A nanobody against a DUF4258 domain-containing protein

The target, a DUF4258 domain-containing protein from Thermodesulfobacteriota: MSQLEWIKAIEEGAVEWSAHALKTMFERDISREAVTHVIRTGEVIEEYPEDRPFPSTLILGFWQNKPLHAVTAYDTAGGRLYIITAYAPDERHFQPDWKVRRIK

The starting nanobody: QVQLVESGGGLAKPGGSLRLSCVATGTIDIIFRAGWYRQAPGKDRELVAEINIFGRTYYADSVKGRFTISRDDAKNAVYLQMSDLKSEDTAVYYCNIGEGAVPDDSGPRGPYWGQGTRVTVSS

Computed backbone of the complex, before any changes:
Amino acid sequence: MSQLEWIKAIEEGAVEWSAHALKTMFERDISREAVTHVIRTGEVIEEYPEDRPFPSTLILGFWQNKPLHAVTAYDTAGGRLYIITAYAPDERHFQPDWKVRRIK
Amino acid sequence: QVQLVESGGGLAKPGGSLRLSCVATGTIDIIFRAGWYRQAPGKDRELVAEINIFGRTYYADSVKGRFTISRDDAKNAVYLQMSDLKSEDTAVYYCNIGEGAVPDDSGPRGPYWGQGTRVTVSS
């Protein structure tokens, strides 16, 4: 349900990128295209329903056969998708499936 | 481990000003949201002001126009500028900081609370 809304927001250009996300993506050579691809095609692996101003989600996807995580928030009333951050998960923090966090 | 260090409280006269500071110590990547709460004797803790990662702010009606919340991500700090202080602003003020979502791949952390800083407004 909400992924279709995210895809619609991307198609309509109703996407807002945090300054943190853009800085992190630049430092890690992650394009906006890679992030939007992950959002359209990826799998929700965690949800944060108490995040404000909007609930957020962690999405796993793949770009050029490499795993990427994207953290997004969606404003249902406004139809806007907010990109909080994006990064390549690493083996120190996630198991090889890139979905299950390692026990610290 | 993250600890919050609050400062800037104290005694003020009506109409005066104070600036509260909250600095996160330890390893913190990003402040997803931060807020100031206050608790007067015999009352419940209430949200005073909040600021999120996009810079959007919220203020309680009782402080709107008089208080300003701000953040300095380079210092991992959150500030509350209090102006035109009134006796009803007397309370212990608490900083609350949440990383919320996963700002890196280390997992969600917080919320964290400060120990509180006392603000007293009296003539």

Each chain is numbered sequentially, without an antibody numbering scheme, and residues belong to the nanobody unless assigned to the target. All structures and binding outcomes here come from computation, not experiment.

The site combines strands, loops and a helix. In CDR1, I30 rests on target H20 and F32 on target D51 and I84. In CDR2, F54 lies against target W17, S18, Y82 and I84, while E50 and R56 form salt bridges with target R52 and E16, respectively. CDR3 reaches target Y48, D51, H93 and R101. Each design is built on and compared with the template, the best design so far, which is replaced only when a design outperforms it.

1. With A101M, D105F and P108S, predicted binding is essentially unchanged. In the template, A101 and P108 lean on target Y48, and D105 hydrogen-bonds to target H93. Phenylalanine cannot make that side-chain bond, but the variant's pose is too uncertain to show whether anything replaces it.

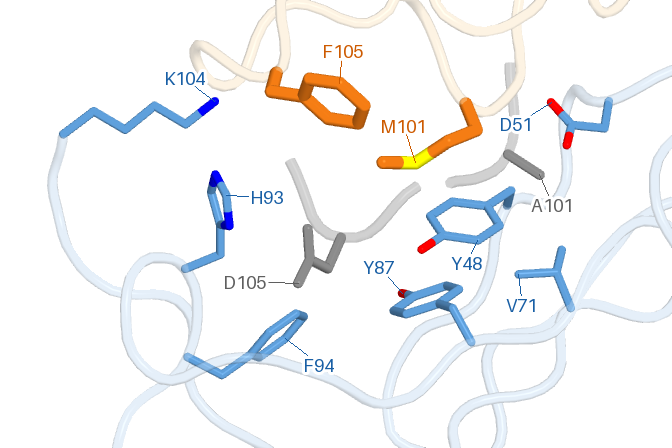
D105F and A101M laid onto the template's pose near target Y48, D51 and H93, with old side chains gray, new ones orange and target residues blue. Throughout, dashed lines are the polar contacts of just the one model drawn; the text follows the consensus of the predictions, so the two can differ.

2. The combination F54Y, R56K and G100A comes out behind in the prediction. Tyrosine adds a hydroxyl to the closely packed F54 ring, and lysine offers fewer hydrogen-bonding options than the arginine that engages target E16 and Y82. Either could be costly, as could the methyl added near target D51; no reliable pose emerges to decide.

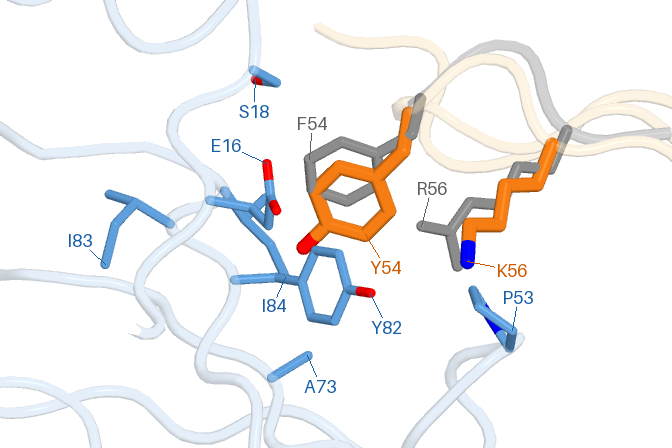
F54Y and R56K near target E16, Y82 and I84.

3. Together, F32Y, F54Y and S106L are predicted to be deleterious. Both phenylalanines lie against target I84, whereas S106 only grazes the target. The new geometry is unresolved, but the recurrence of F54Y suggests that a hydroxyl may be hard to accommodate on this largely nonpolar patch.

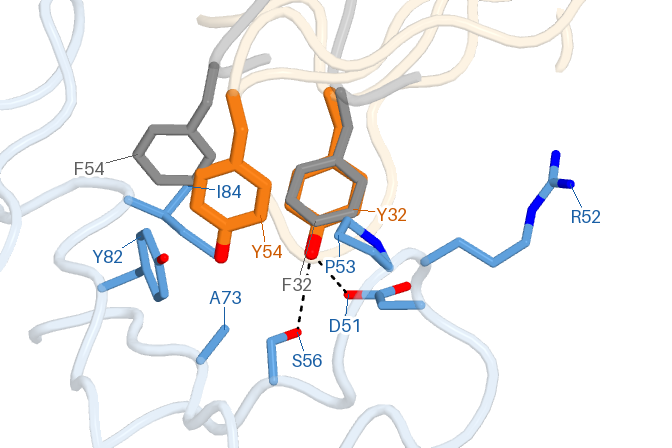
F54Y and F32Y near target D51, Y82 and I84.

4. G107V is predicted to be neutral. The glycine only brushes target R101, so there is little contact to lose. Where the valine settles is unclear.

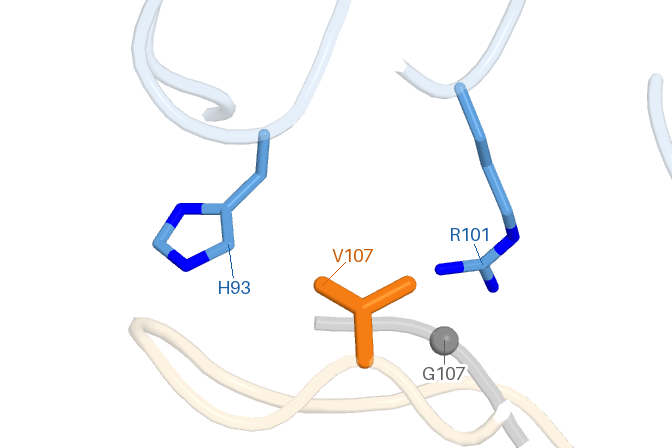
G107V near target H93 and R101.

5. D105Y leaves predicted binding about the same. Aspartate meets target H93 with its side chain and target R101 through a backbone hydrogen bond. A large aromatic ring yields neither an advantage nor a well-defined pose.

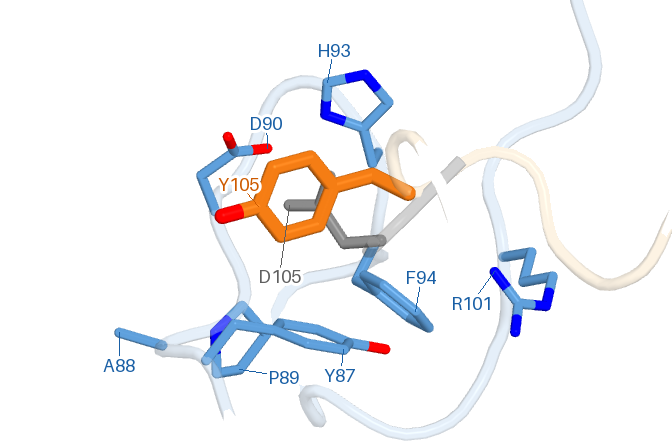
D105Y near target D90, H93 and R101.

6. For D105E, predicted binding is again unchanged. Glutamate keeps the charge and extends its reach, though its placement is uncertain. Since acidic and aromatic residues fare alike, the original bond to target H93 probably contributes little in this template.

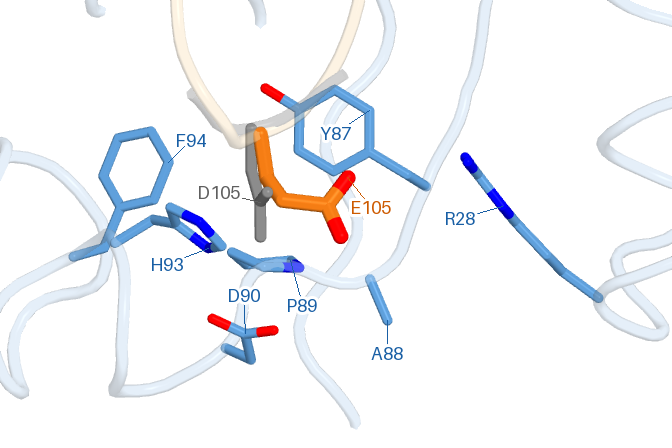
D105E near target R28, D90 and H93.

7. Predicted binding is weaker with N52D, F54S and S106Q. N52 sits against target P53, where aspartate would introduce a charge, and serine is too small to cover the surface under F54. Losing the ring is a plausible cause, but the changes are not separated and the pose is unreliable.

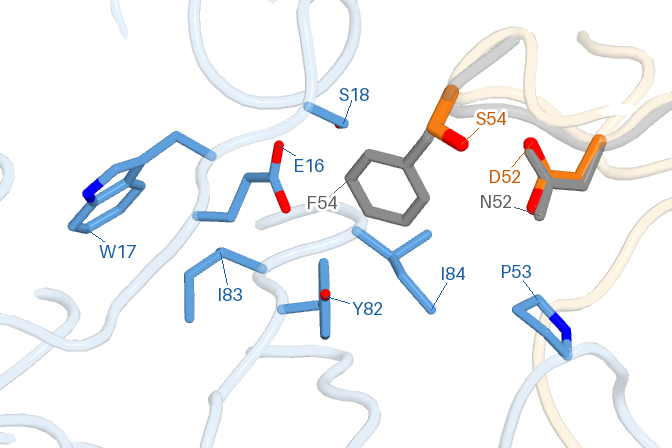
F54S and N52D laid onto the template's pose near target W17, P53, Y82 and I84.

8. I30L, D105G and P108D together come out level in the prediction. These changes reshape the aliphatic group on target H20, remove the side chain on target H93 and put a charge where proline meets target Y48. With no dependable pose, tolerance cannot be distinguished from effects that cancel.

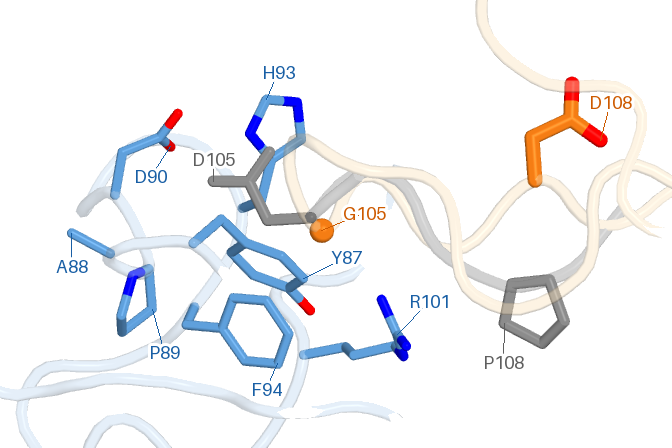
D105G and P108D near target Y87, D90 and H93.

9. With R33T, V102N and P108L, predicted binding is reduced. R33 lies near the like charge of target R52, so threonine might be expected to relieve repulsion. V102 hardly reaches target Y87, and P108 rests on target Y48. These contacts do not explain the loss, and the new ones cannot be established.

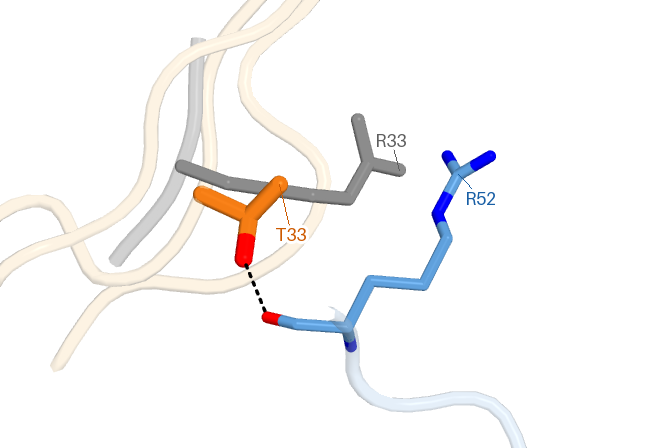
R33T near target R52.

10. The prediction for V102I is neutral. Valine makes only glancing contact with target Y87, and the larger isoleucine finds no lasting partner. The backbone hydrogen bond between A101 and target D51 disappears without evident cost.

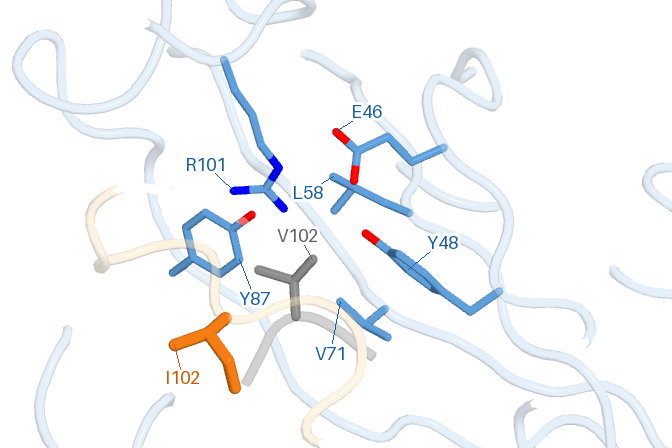
V102I near target Y48, V71 and Y87.

11. A design carrying I30E, D104N and G107P falls behind in the prediction. Glutamate replaces the hydrophobic group on target H20, asparagine removes a charge at the edge of target Y87, and proline restricts a flexible stretch of CDR3. Any of these could matter, and the pose remains undetermined.

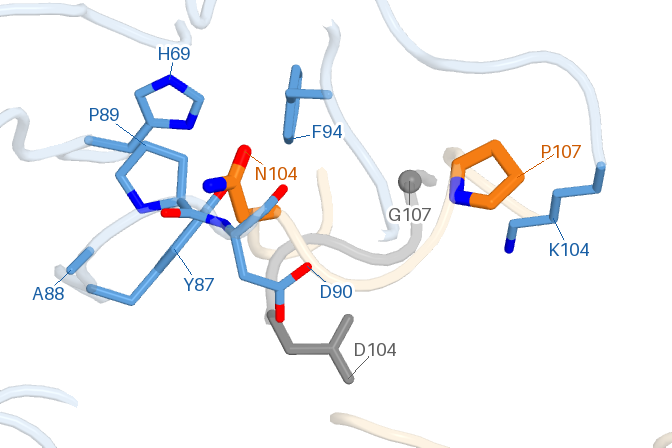
D104N and G107P laid onto the template's pose near target Y87, D90 and F94.

12. A101N makes no appreciable difference to predicted binding. Alanine touches target Y48, and its backbone bond to target D51 needs no particular side chain. The amide's contacts are uncertain, but as with methionine in design 1, no preference emerges.

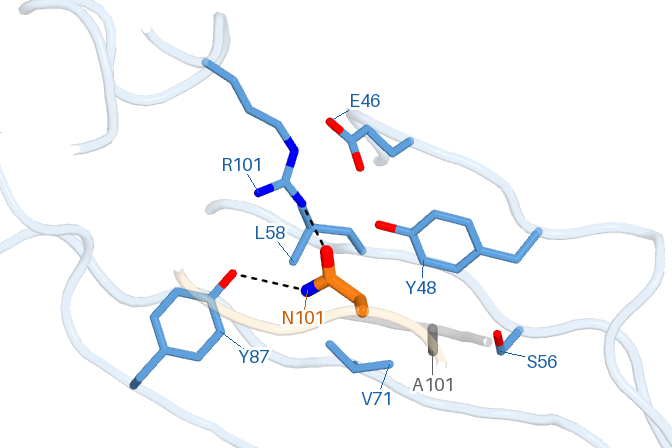
A101N near target Y48, V71 and Y87.

13. With P103E, D105G and S106G, predicted binding is greatly improved, and this design becomes the template. The pose shifts. G105 gives up the contact with target H93 and forms a backbone-to-backbone hydrogen bond with target D90, while G106 bonds through its backbone to target R101. E103 has no steady partner. A101 leaves target Y48 and D51, F32 gains target T85, and R33 now forms a salt bridge with target D51. Replacing a proline and adding two glycines may let CDR3 bring its main chain closer to the target. No single change can be credited, and D105G gives no gain in the combination of design 8.

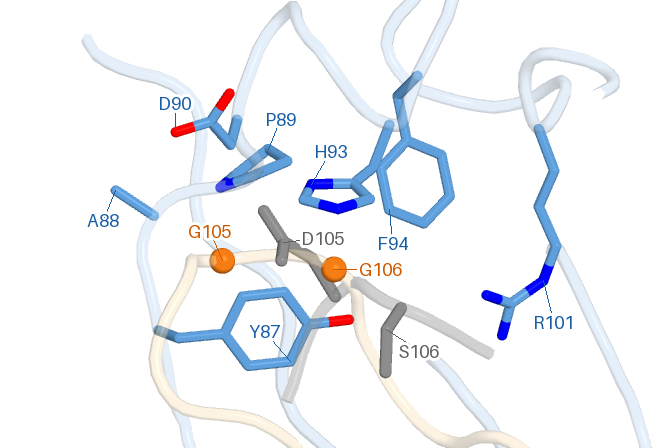
D105G and S106G near target D90, H93 and R101.

14. I30L, N52S and V102Q come out far behind the new template in the prediction. L30 and S52 keep the contacts with target H20 and P53, and position 102 still has no partner. The pose moves, however: F32 leaves target T85, and R33 exchanges its salt bridge with target D51 for proximity to the positive target R52. The cost may lie in this rearrangement.

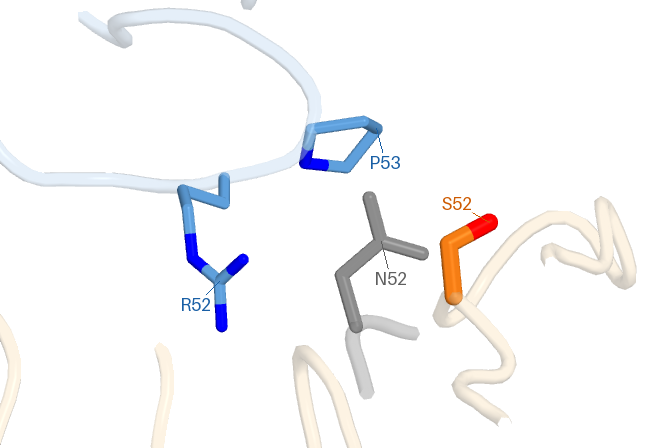
N52S near target R52 and P53.

15. R33G is predicted to be strongly deleterious. Glycine removes both the salt bridge and the packing against target D51, and no trustworthy pose remains. This isolated change shows that position 33 matters, whether through charge, contact or backbone restraint.

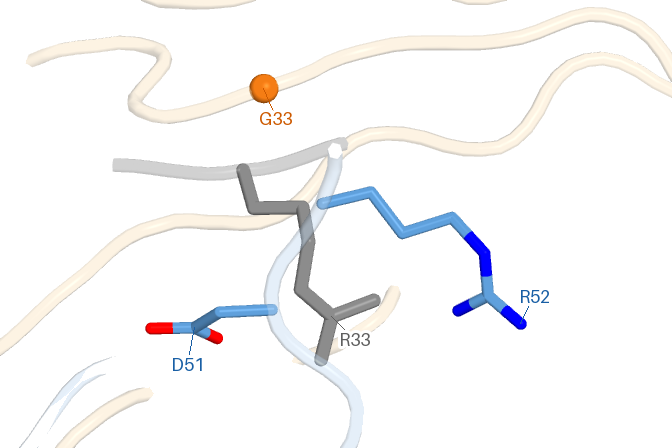
R33G near target D51 and R52.

16. Predicted binding is much weaker with I30L, V102Q and D104P. L30 stays on target H20, and Q102 gains contact with target V71 and T85. Proline lies against target Y87 and H93 but cannot keep the hydrogen bond that D104 makes to the latter. The pose shifts and, as in design 14, R33 loses target D51. The shared I30L and V102Q are therefore suspects, although neither is tested alone.

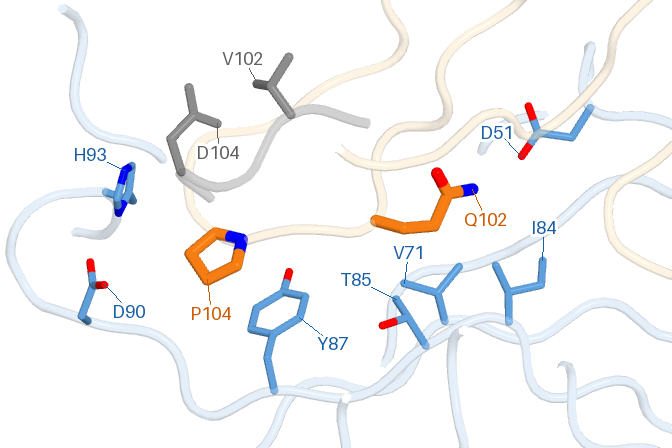
D104P and V102Q near target V71, T85, Y87 and H93, with the template laid onto the new pose.

17. F32L, R33N and R109M together are predicted to be beneficial and are carried forward. L32 keeps target I84 but releases target T85. N33 still lies against target D51, so the salt bridge is dispensable in this combination; what glycine lacks may be a side chain to fill the space. M109, which just grazes target R101, removes a positive charge near target K104, and P108 gains target Y87. Relief of repulsion is a plausible contributor, though not isolated.

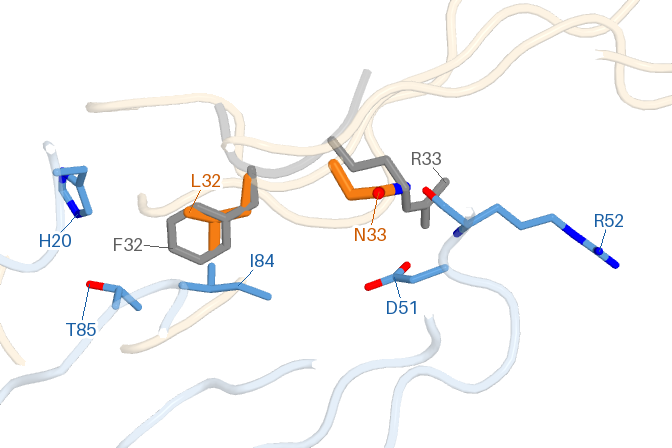
F32L and R33N near target D51, R52 and I84.

18. E99I comes out ahead in the prediction and is retained. Glutamate rests on target Y48 but sits close to the negative target D51. Isoleucine makes no steady contact, which suggests that the benefit comes from removing repulsion or reshaping CDR3. Elsewhere, E103 gains a salt bridge and D104 a backbone hydrogen bond with target R92, and N52 settles on target P53. L32 loses target I84, G106 its bond to target R101, and P108 its contact with target Y48.

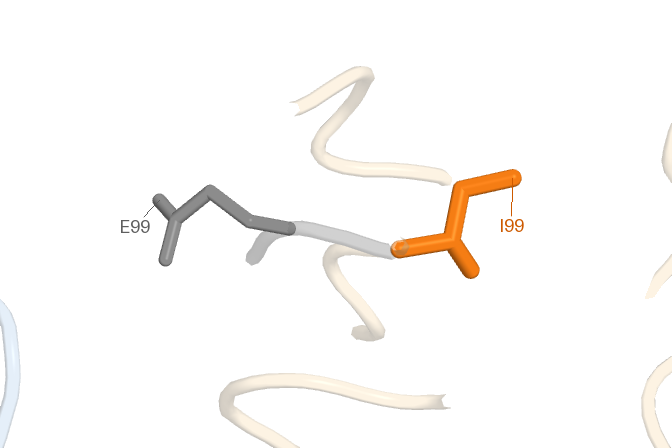
E99I, with the template laid onto the new pose and no target residue close enough to be drawn.

Design 18 is the best overall. It carries F32L, R33N, E99I, P103E, D105G, S106G and R109M, has a confidently modelled interface, and is predicted to bind far more strongly than the starting nanobody.

Its sequence: QVQLVESGGGLAKPGGSLRLSCVATGTIDIILNAGWYRQAPGKDRELVAEINIFGRTYYADSVKGRFTISRDDAKNAVYLQMSDLKSEDTAVYYCNIGIGAVEDGGGPMGPYWGQGTRVTVSS

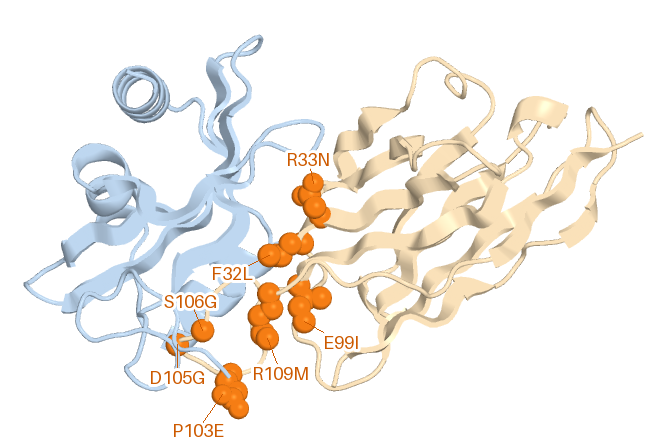
The final complex, with the target pale blue, the nanobody pale orange and side chains that differ from the start as orange spheres.

For this target, the predictions favor hydrophobic coverage of the strands and adjoining helix: F54 on target W17, Y82 and I84, with I53 and I30 against target H20. Beside this patch, R56 hydrogen-bonds to target Y82. At the loop containing target D51 and R52, they favor a polar side chain at position 33, where asparagine touches the former and bonds to the backbone of the latter, as does E50.

In CDR3, the favored arrangement is an acidic pair followed by glycines. E103 forms a salt bridge with target R92 and a hydrogen bond with target H93, D104 pairs with target R28, and G105 meets the backbone of target D90. P108 covers target V71 and Y87. Uncharged residues are favored at position 99 and, more tentatively, 109, where the originals face like charges.

The clearest change to avoid is glycine at position 33. On evidence from combinations only, the predictions also disfavor tyrosine or serine at position 54, and I30L paired with V102Q.